Student: The target is a dinitrogenase iron-molybdenum cofactor biosynthesis domain-containing protein from Fusobacterium: MKKVVAFPTRDGVNIEKHFGHSDKFFICVIENGVVSAQGITEELEKAHGAAAKLLKEKDVNVVITGHIASTVFEAIKNNGAEIIFGAEGNIEDAIKAYIQGTIVCKGKEEYVHHYTDHSHGECCKAK

The starting nanobody, numbered sequentially, is: QVQLQESGGGLVQAGGSLRLSCAASGNPSLFLSLGWYRQAPGKEREFVAAILLKGFTNYADSVKGRFTISRDNAKNTVYLQMNSLKPEDTAVYYCASALNGYWGQGTQVTVSS

Predicted starting complex, target first:
């Protein structure tokens, strides 16, 4: 099964703790447990919806992130992408954990942030 | 301006070895995105090997155990050591940052039986 996985980043090496602090993505394609392509995107445009637009243009299926604003979370879900919350640290280690099925999606209440109301959602797991 | 230069292709007998090189210039982030791909006549381009940030390597099943990707950060160069070559390995080999749309011109590898 082919997955196009994105990680919000600034340095191309580490997952940004807060999605909104990132200015680019590391993206990889995983086919049958093998990374068959990878790349670091150009810097995001400073415009509303730029991140979700770029992720859709790159056909991203999975976003692995730390904290995220609820508006951005909903935009990514509207693209049809799965979202894994609460990841941190080195992107390469997260890729290995994802391939091995050991990556842990943390709680939405702790990692998805709302500005105007509270909403409940599920951690997006592939199953 | 981004430039990818492949070298090291040629004609070799089955069971032989070749070492491909890809030198990258321009965008430093491009170097970290490089992988090897190949296209045989009449076939779709396929993935061969990639090397990640900490040196974790990924290979197509067809080349595992025979091919080794490596990287020289000081020279901005990625290598593909190809051992135990088979006629089925005959293809044009490309160095690429595929997700960014940057491809080298390719180098021909021909394995005779």
């Amino acid at each position: 099964m082919k997955k196009v996985v994105a990680f919000p980043t600034r340095d191309g090496v580490n997952i940004e703790k807060h999605f909104g602090h990132s200015d680019k993505f590391f993206i990889c394609v995983i086919e049958n447990g093998v990374v068959s392509a990878q790349g670091i995107t150009e810097e995001l445009e400073k415009a509303h919806g730029a991140a979700a637009k770029l992720l859709k243009e790159k056909d991203v299926n999975v976003v692995i992130t730390g904290h995220i604003a609820s508006t951005v979370f909903e935009a990514i879900k509207n693209n049809g992408a799965e979202i894994i919350f609460g990841a941190e640290g080195n992107i390469e280690d997260a890729i290995k954990a994802y391939i091995q099925g050991t990556i842990v999606c943390k709680g939405k209440e702790e990692y998805v942030h709302h500005y105007t109301d509270h909403s409940h959602g599920e951690c997006c797991k592939a199953k | 301006q981004v430039q990818l230069q492949e070298s090291g292709g040629g004609l070799v007998q089955a069971g032989g070895s070749l070492r491909l090189s890809c030198a990258a210039s321009g965008n430093p982030s491009l170097f970290l995105s490089l992988g090897w791909y190949r296209q045989a006549p009449g076939k779709e381009r396929e993935f061969v090997a990639a090397i990640l940030l900490k040196g974790f390597t990924n290979y197509a099943d067809s080349v595992k155990g025979r091919f080794t990707i490596s990287r020289d950060n000081a020279k901005n160069t990625v290598y593909l050591q190809m051992n135990s070559l088979k006629p089925e390995d005959t293809a044009v080999y490309y160095c690429a940052s595929a997700l960014n749309g940057y491809w080298g011109q390719g180098t021909q590898v021909t394995v005779s039986s």

Tutor: Every complex here is a computed model, and every binding outcome is a prediction drawn from it.

Student: What happens with tryptophan in place of the binder's Gly55 and alanine in place of Asn58, both in CDR2?

Tutor: There is a predicted loss. Neither version docks convincingly, so contacts cannot explain it. The start remains the working design.

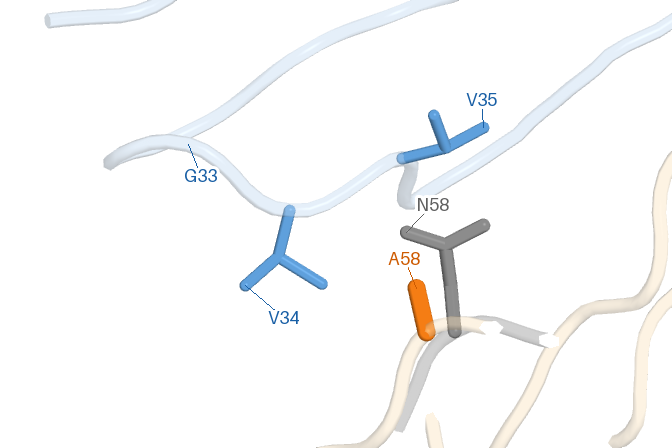
Alanine in place of Asn58 near target Val34 and Val35, with the old side chain gray, the new orange and target residues blue. Throughout, dashed lines are the polar contacts of just the one model drawn; some don't hold up in repeat predictions, and the text doesn't count them.

Student: And valine in place of Ile51 with lysine in place of Leu52, also in CDR2?

Tutor: The predicted effect is negative, again with no dependable pose to interpret. Neither edit is kept.

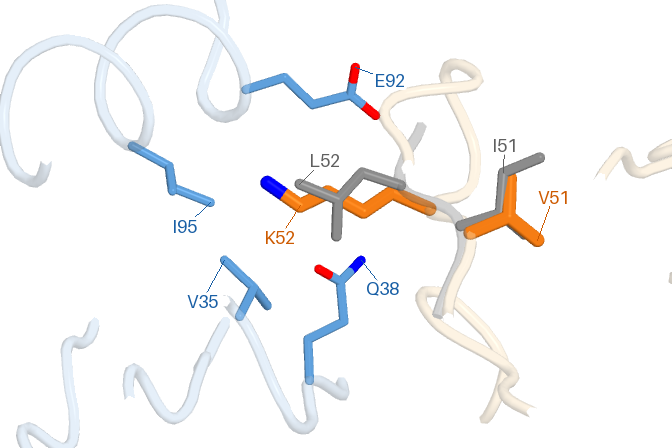
The edits to Val51 and Lys52, with target Val35, Gln38 and Glu92.

Student: What about asparagine in place of Leu32 in CDR1, isoleucine in place of Leu53 and serine in place of Asn58?

Tutor: A large predicted gain makes this the working design. A defined pose appears: Ser58 rests against target Val35 and hydrogen-bonds to its backbone, Ile53 makes a backbone hydrogen bond to target Glu92, and Asn32 grazes target Gln38. Serine's short hydroxyl side chain may suit an exposed strand edge, but the edits share the credit.

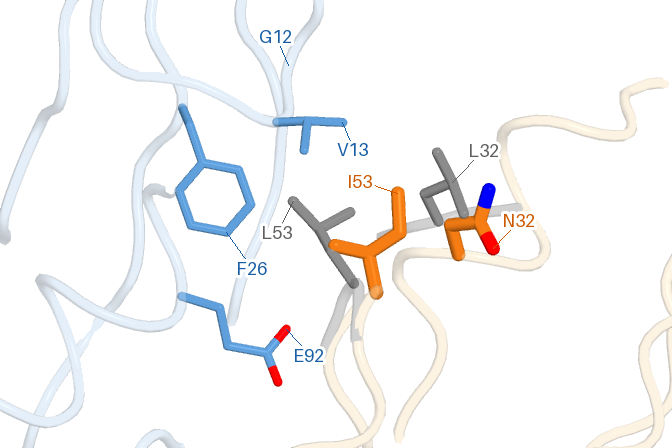
The edits to Ile53 and Asn32, with target Val13, Phe26 and Glu92.

Student: How do serine in place of Ala50 and arginine in place of Gly55 fare?

Tutor: Predicted binding is essentially unchanged, so the working design stands. Ser50 adds a hydrogen bond to the backbone of target Val35, while Arg55 loses glycine's backbone bond to target Glu92. These may offset each other.

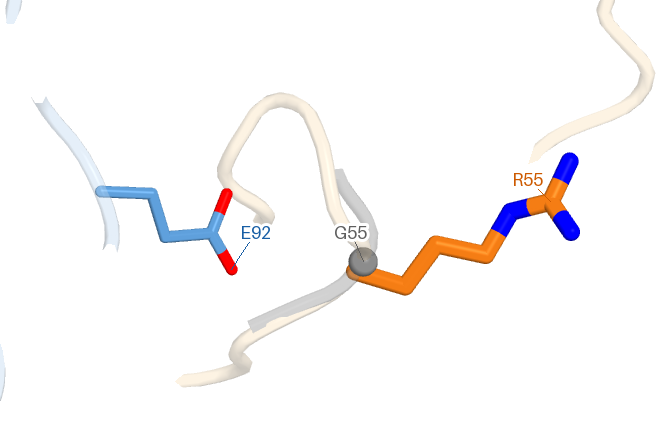
Arginine in place of Gly55, beside target Glu92.

Student: Suppose we have tryptophan in place of Ser58 and, in CDR3, threonine in place of Leu99?

Tutor: That brings a large predicted loss and no reliable pose. Leu99 had nestled against target Ile27, Val29, Ala37 and Gln38. Smaller, polar threonine probably covers this mostly hydrophobic patch poorly, and tryptophan removes the Ser58 hydroxyl.

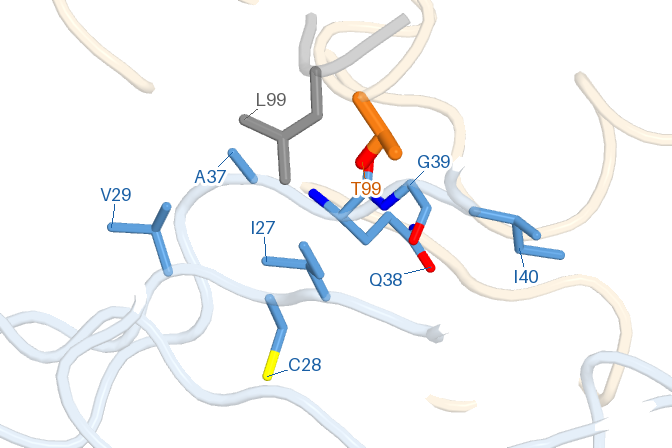
Threonine in place of Leu99, laid onto the earlier pose near target Ile27, Val29 and Ala37.

Student: What of methionine in place of Ile51, isoleucine in place of Leu52 and glutamine in place of Ser58?

Tutor: The predicted effect is strongly negative, and the docking becomes uncertain. Ile51 had a backbone bond to target Gln38, Leu52 lay against target Gln38 and Glu92, and Ser58 held target Val35. The edits roughly preserve polarity, so shape may be the problem.

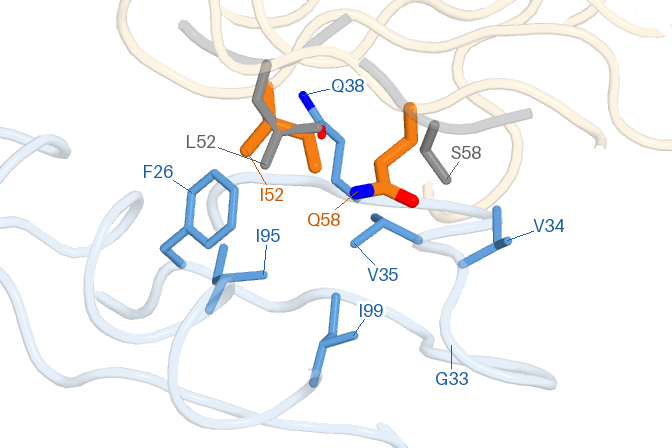
The edits to Ile52 and Gln58, with target Phe26, Val35 and Gln38.

Student: And tyrosine in place of Leu52, serine in place of Lys54 and methionine in place of Ser58?

Tutor: Another large predicted loss, with no settled pose. Serine cannot make Lys54's salt bridge to target Asp93, but the bulkier side chains at 52 and 58 could just as well be responsible.

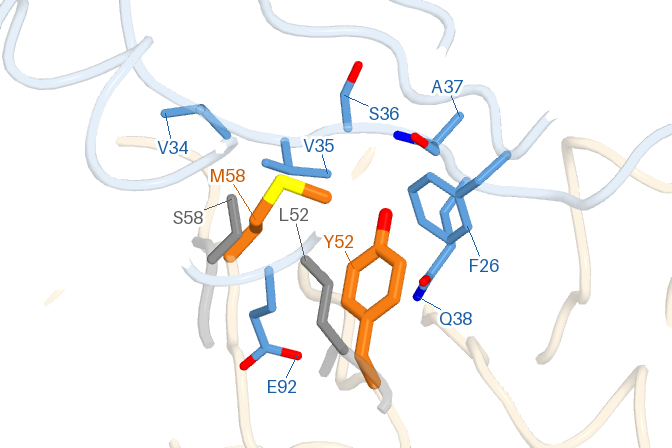
The edits to Tyr52 and Met58, laid onto the earlier pose near target Val35, Gln38 and Glu92.

Student: What comes of histidine in place of Ala50 and methionine in place of Phe56?

Tutor: A predicted loss, which the contacts do not readily explain. Where alanine only brushed the target, His50 lies along its Ser36 to Gln38 and bonds to the Ser36 backbone. Met56 keeps phenylalanine's partners, though the binder's Phe47 loses touch with target Val34.

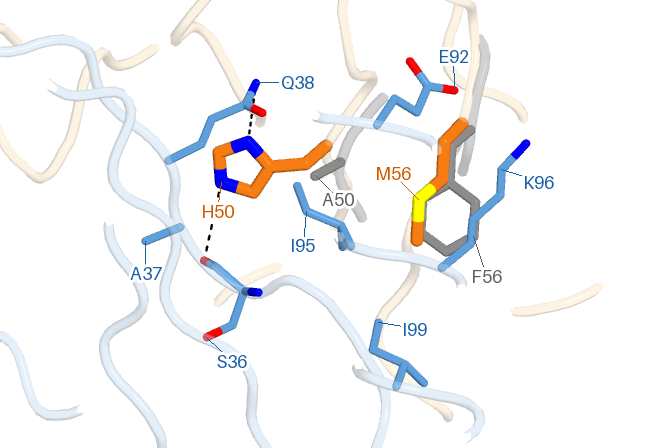
The edits to His50 and Met56, with target Ser36, Gln38, Glu92 and Lys96.

Student: How about aspartate in place of Leu52 and histidine in place of Asn100?

Tutor: The predicted loss is large, leaving no trustworthy pose. Burying a charge where leucine sat may be costly, especially beside target Glu92, and histidine may not reproduce Asn100's hydrogen bond to the backbone of target Ile40.

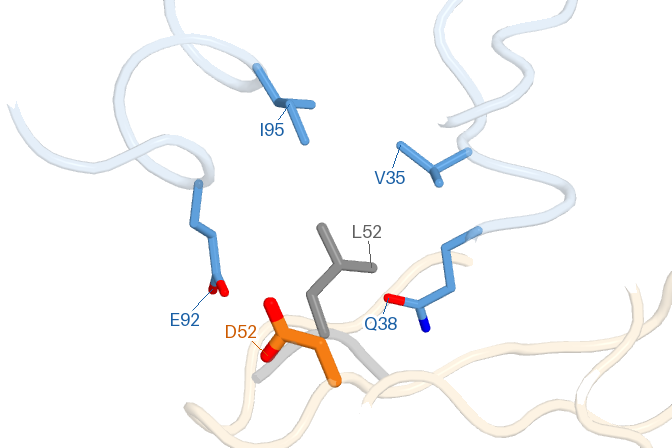
Aspartate in place of Leu52, laid onto the earlier pose near target Gln38 and Glu92.

Student: What about isoleucine in place of Pro28 in CDR1 and proline in place of Ala98 in CDR3?

Tutor: The predicted effect is positive, and both edits join the working design. Contacts do not explain it: Ala98 only skimmed target Ala37, and neither new residue touches the target consistently. Altered loop flexibility is one possibility.

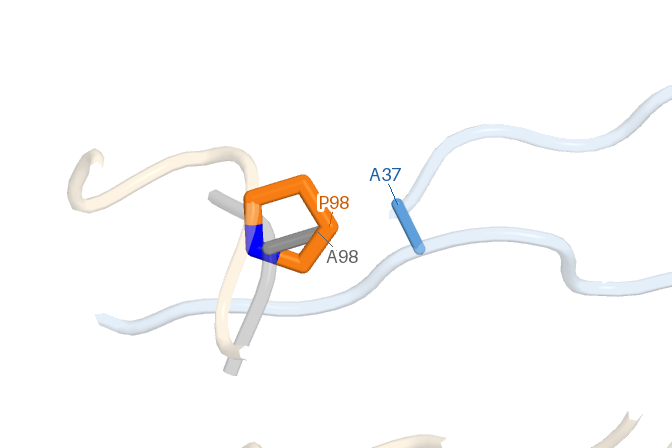
Proline in place of Ala98, near target Ala37.

Student: And proline in place of Ile53 with glutamine in place of Phe56?

Tutor: The predicted effect is about neutral, so neither is kept. The pose shifts: position 53 trades target Val13 and Glu92 for Gln38, and position 56 lets go of target Glu92 and Lys96. New contacts from binder Phe31 to target Gly12, Gln38 and Ile40 may compensate.

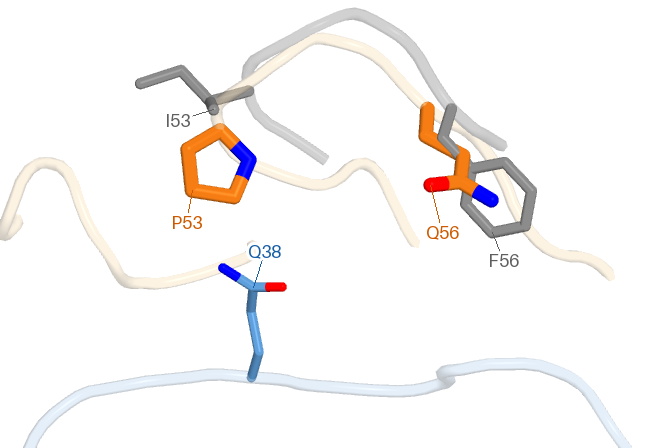
The edits to Pro53 and Gln56 with target Gln38, the old binder laid onto the new pose.

Student: What do asparagine in place of Lys54 and isoleucine in place of Ser58 do?

Tutor: They give a large predicted loss and no clear placement. The charge that paired with target Asp93 is gone, and branched isoleucine offers no hydroxyl to target Val35. Crowding at 58 would fit the earlier variants, though none isolates it.

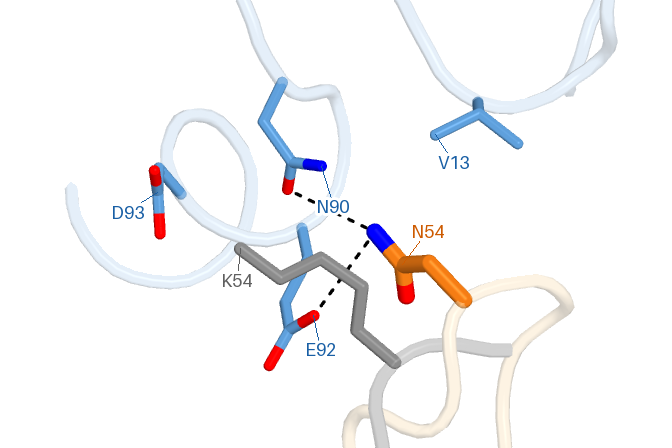
Asparagine in place of Lys54, with target Asn90, Glu92 and Asp93.

Student: How about glutamate in place of Ser33 in CDR1 and tyrosine in place of Gly55?

Tutor: The predicted effect is sharply negative, with the pose unresolved. Ser33 sat against target Gln38, and Gly55 just reached target Glu92. There may be too little room for one or both replacements.

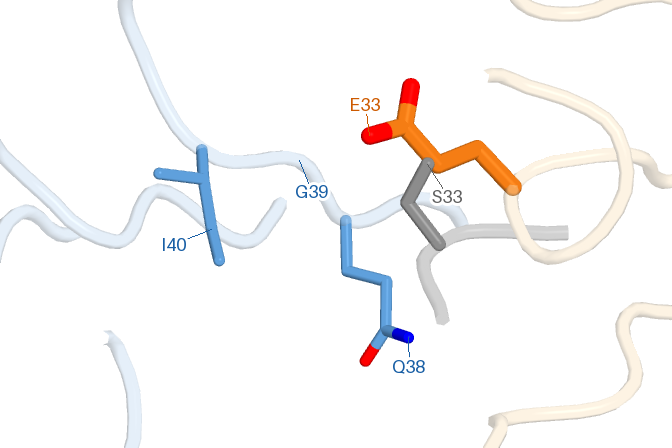
Glutamate in place of Ser33, with target Gln38, Gly39 and Ile40.

Student: And tyrosine in place of Ile51 with alanine in place of Leu52?

Tutor: A large predicted loss follows, without a credible pose. Alanine probably cannot fill leucine's space against target Gln38 and Glu92, while tyrosine may disturb position 51's backbone bond to that glutamine.

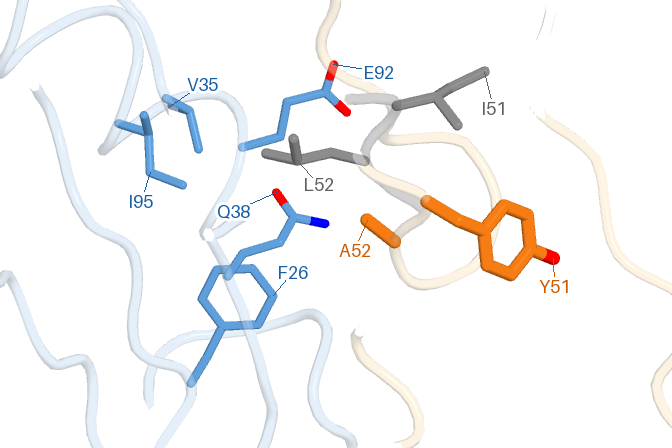
The edits to Tyr51 and Ala52, with target Val35, Gln38 and Glu92.

Student: What about aspartate in place of Ser33, phenylalanine in place of Leu99 and tyrosine in place of Asn100?

Tutor: Here too the predicted loss is large and the pose uncertain. Aspartate brings charge to the contact with target Gln38, and the rings may be too bulky where Leu99 met target Ile27 and Val29 and Asn100 bonded to target Ile40.

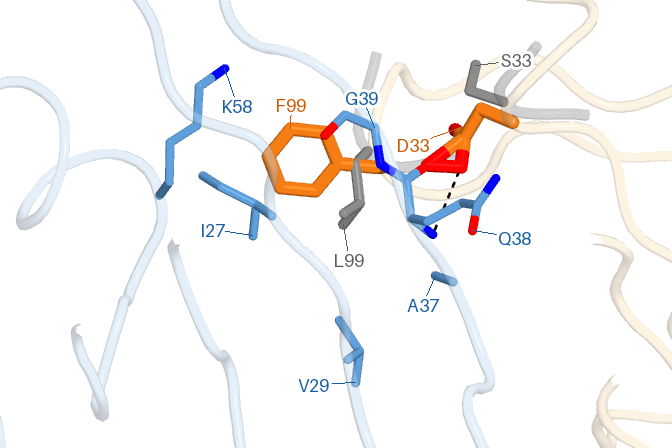
The edits to Asp33 and Phe99, with target Ile27, Val29, Ala37 and Gln38.

Student: And glycine in place of Lys54 with serine in place of Phe56?

Tutor: This is a predicted gain, and it becomes the working design. Both positions give up their contacts, including the salt bridge to target Asp93 and backbone bonds to target Glu92. Meanwhile Leu52 reaches target Val35, and Ile53 meets target Phe26 and makes a backbone bond to target Gln38. Smaller residues may let CDR2 settle against the strands.

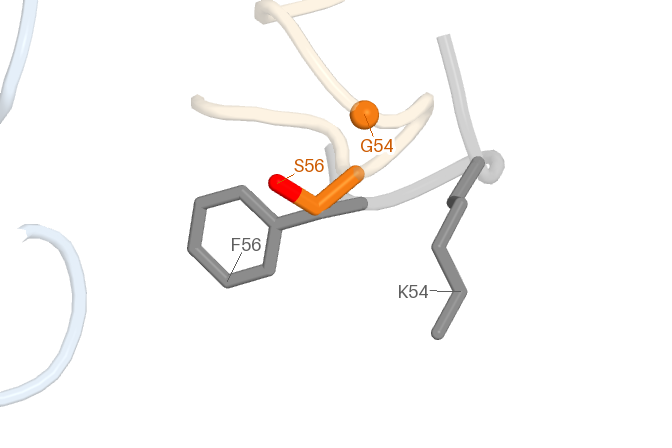
The edits to Gly54 and Ser56, the old binder laid onto the new pose, with no target residue close enough to draw.

Student: Which design comes out best overall?

Tutor: That one, with a large predicted gain over the start and a confidently modelled interface: QVQLQESGGGLVQAGGSLRLSCAASGNISLFNSLGWYRQAPGKEREFVAAILIGGSTSYADSVKGRFTISRDNAKNTVYLQMNSLKPEDTAVYYCASPLNGYWGQGTQVTVSS

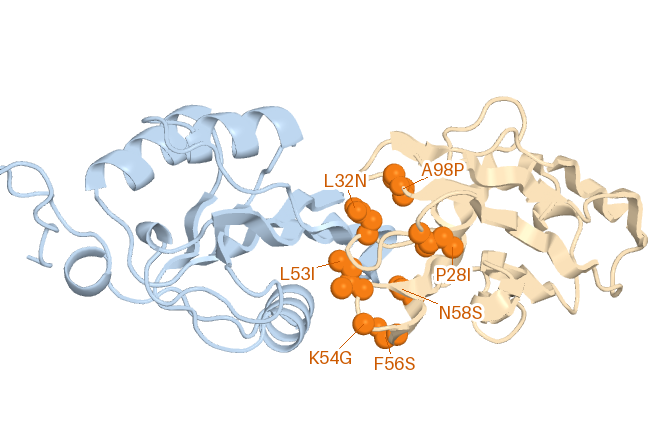
The final complex, target pale blue and binder pale orange, with side chains that differ from the start as orange spheres.

Student: So what does this target want from a binder?

Tutor: The predictions favor hydrogen bonds to the target's backbone from Val35 to Ile40. Small serines at binder positions 33 and 58 bond to Gln38 and Val35 respectively, framework Tyr37 bonds to Ser36, and binder Phe31 pairs backbone to backbone with Ile40.

They also favor hydrophobic cover around those bonds: Phe47 over target Val34 to Ser36, Leu52 against target Val35 and Gln38, Ile53 against target Phe26 and Ile40, Pro98 on target Ala37, and Leu99 on target Ile27 and Val29. Small residues at 54 and 56 are favored as a pair, even without the salt bridge. Avoid bulk at 58, acidic residues at 33, and replacing Leu52 or Leu99, bearing in mind that each warning comes from variants with several edits.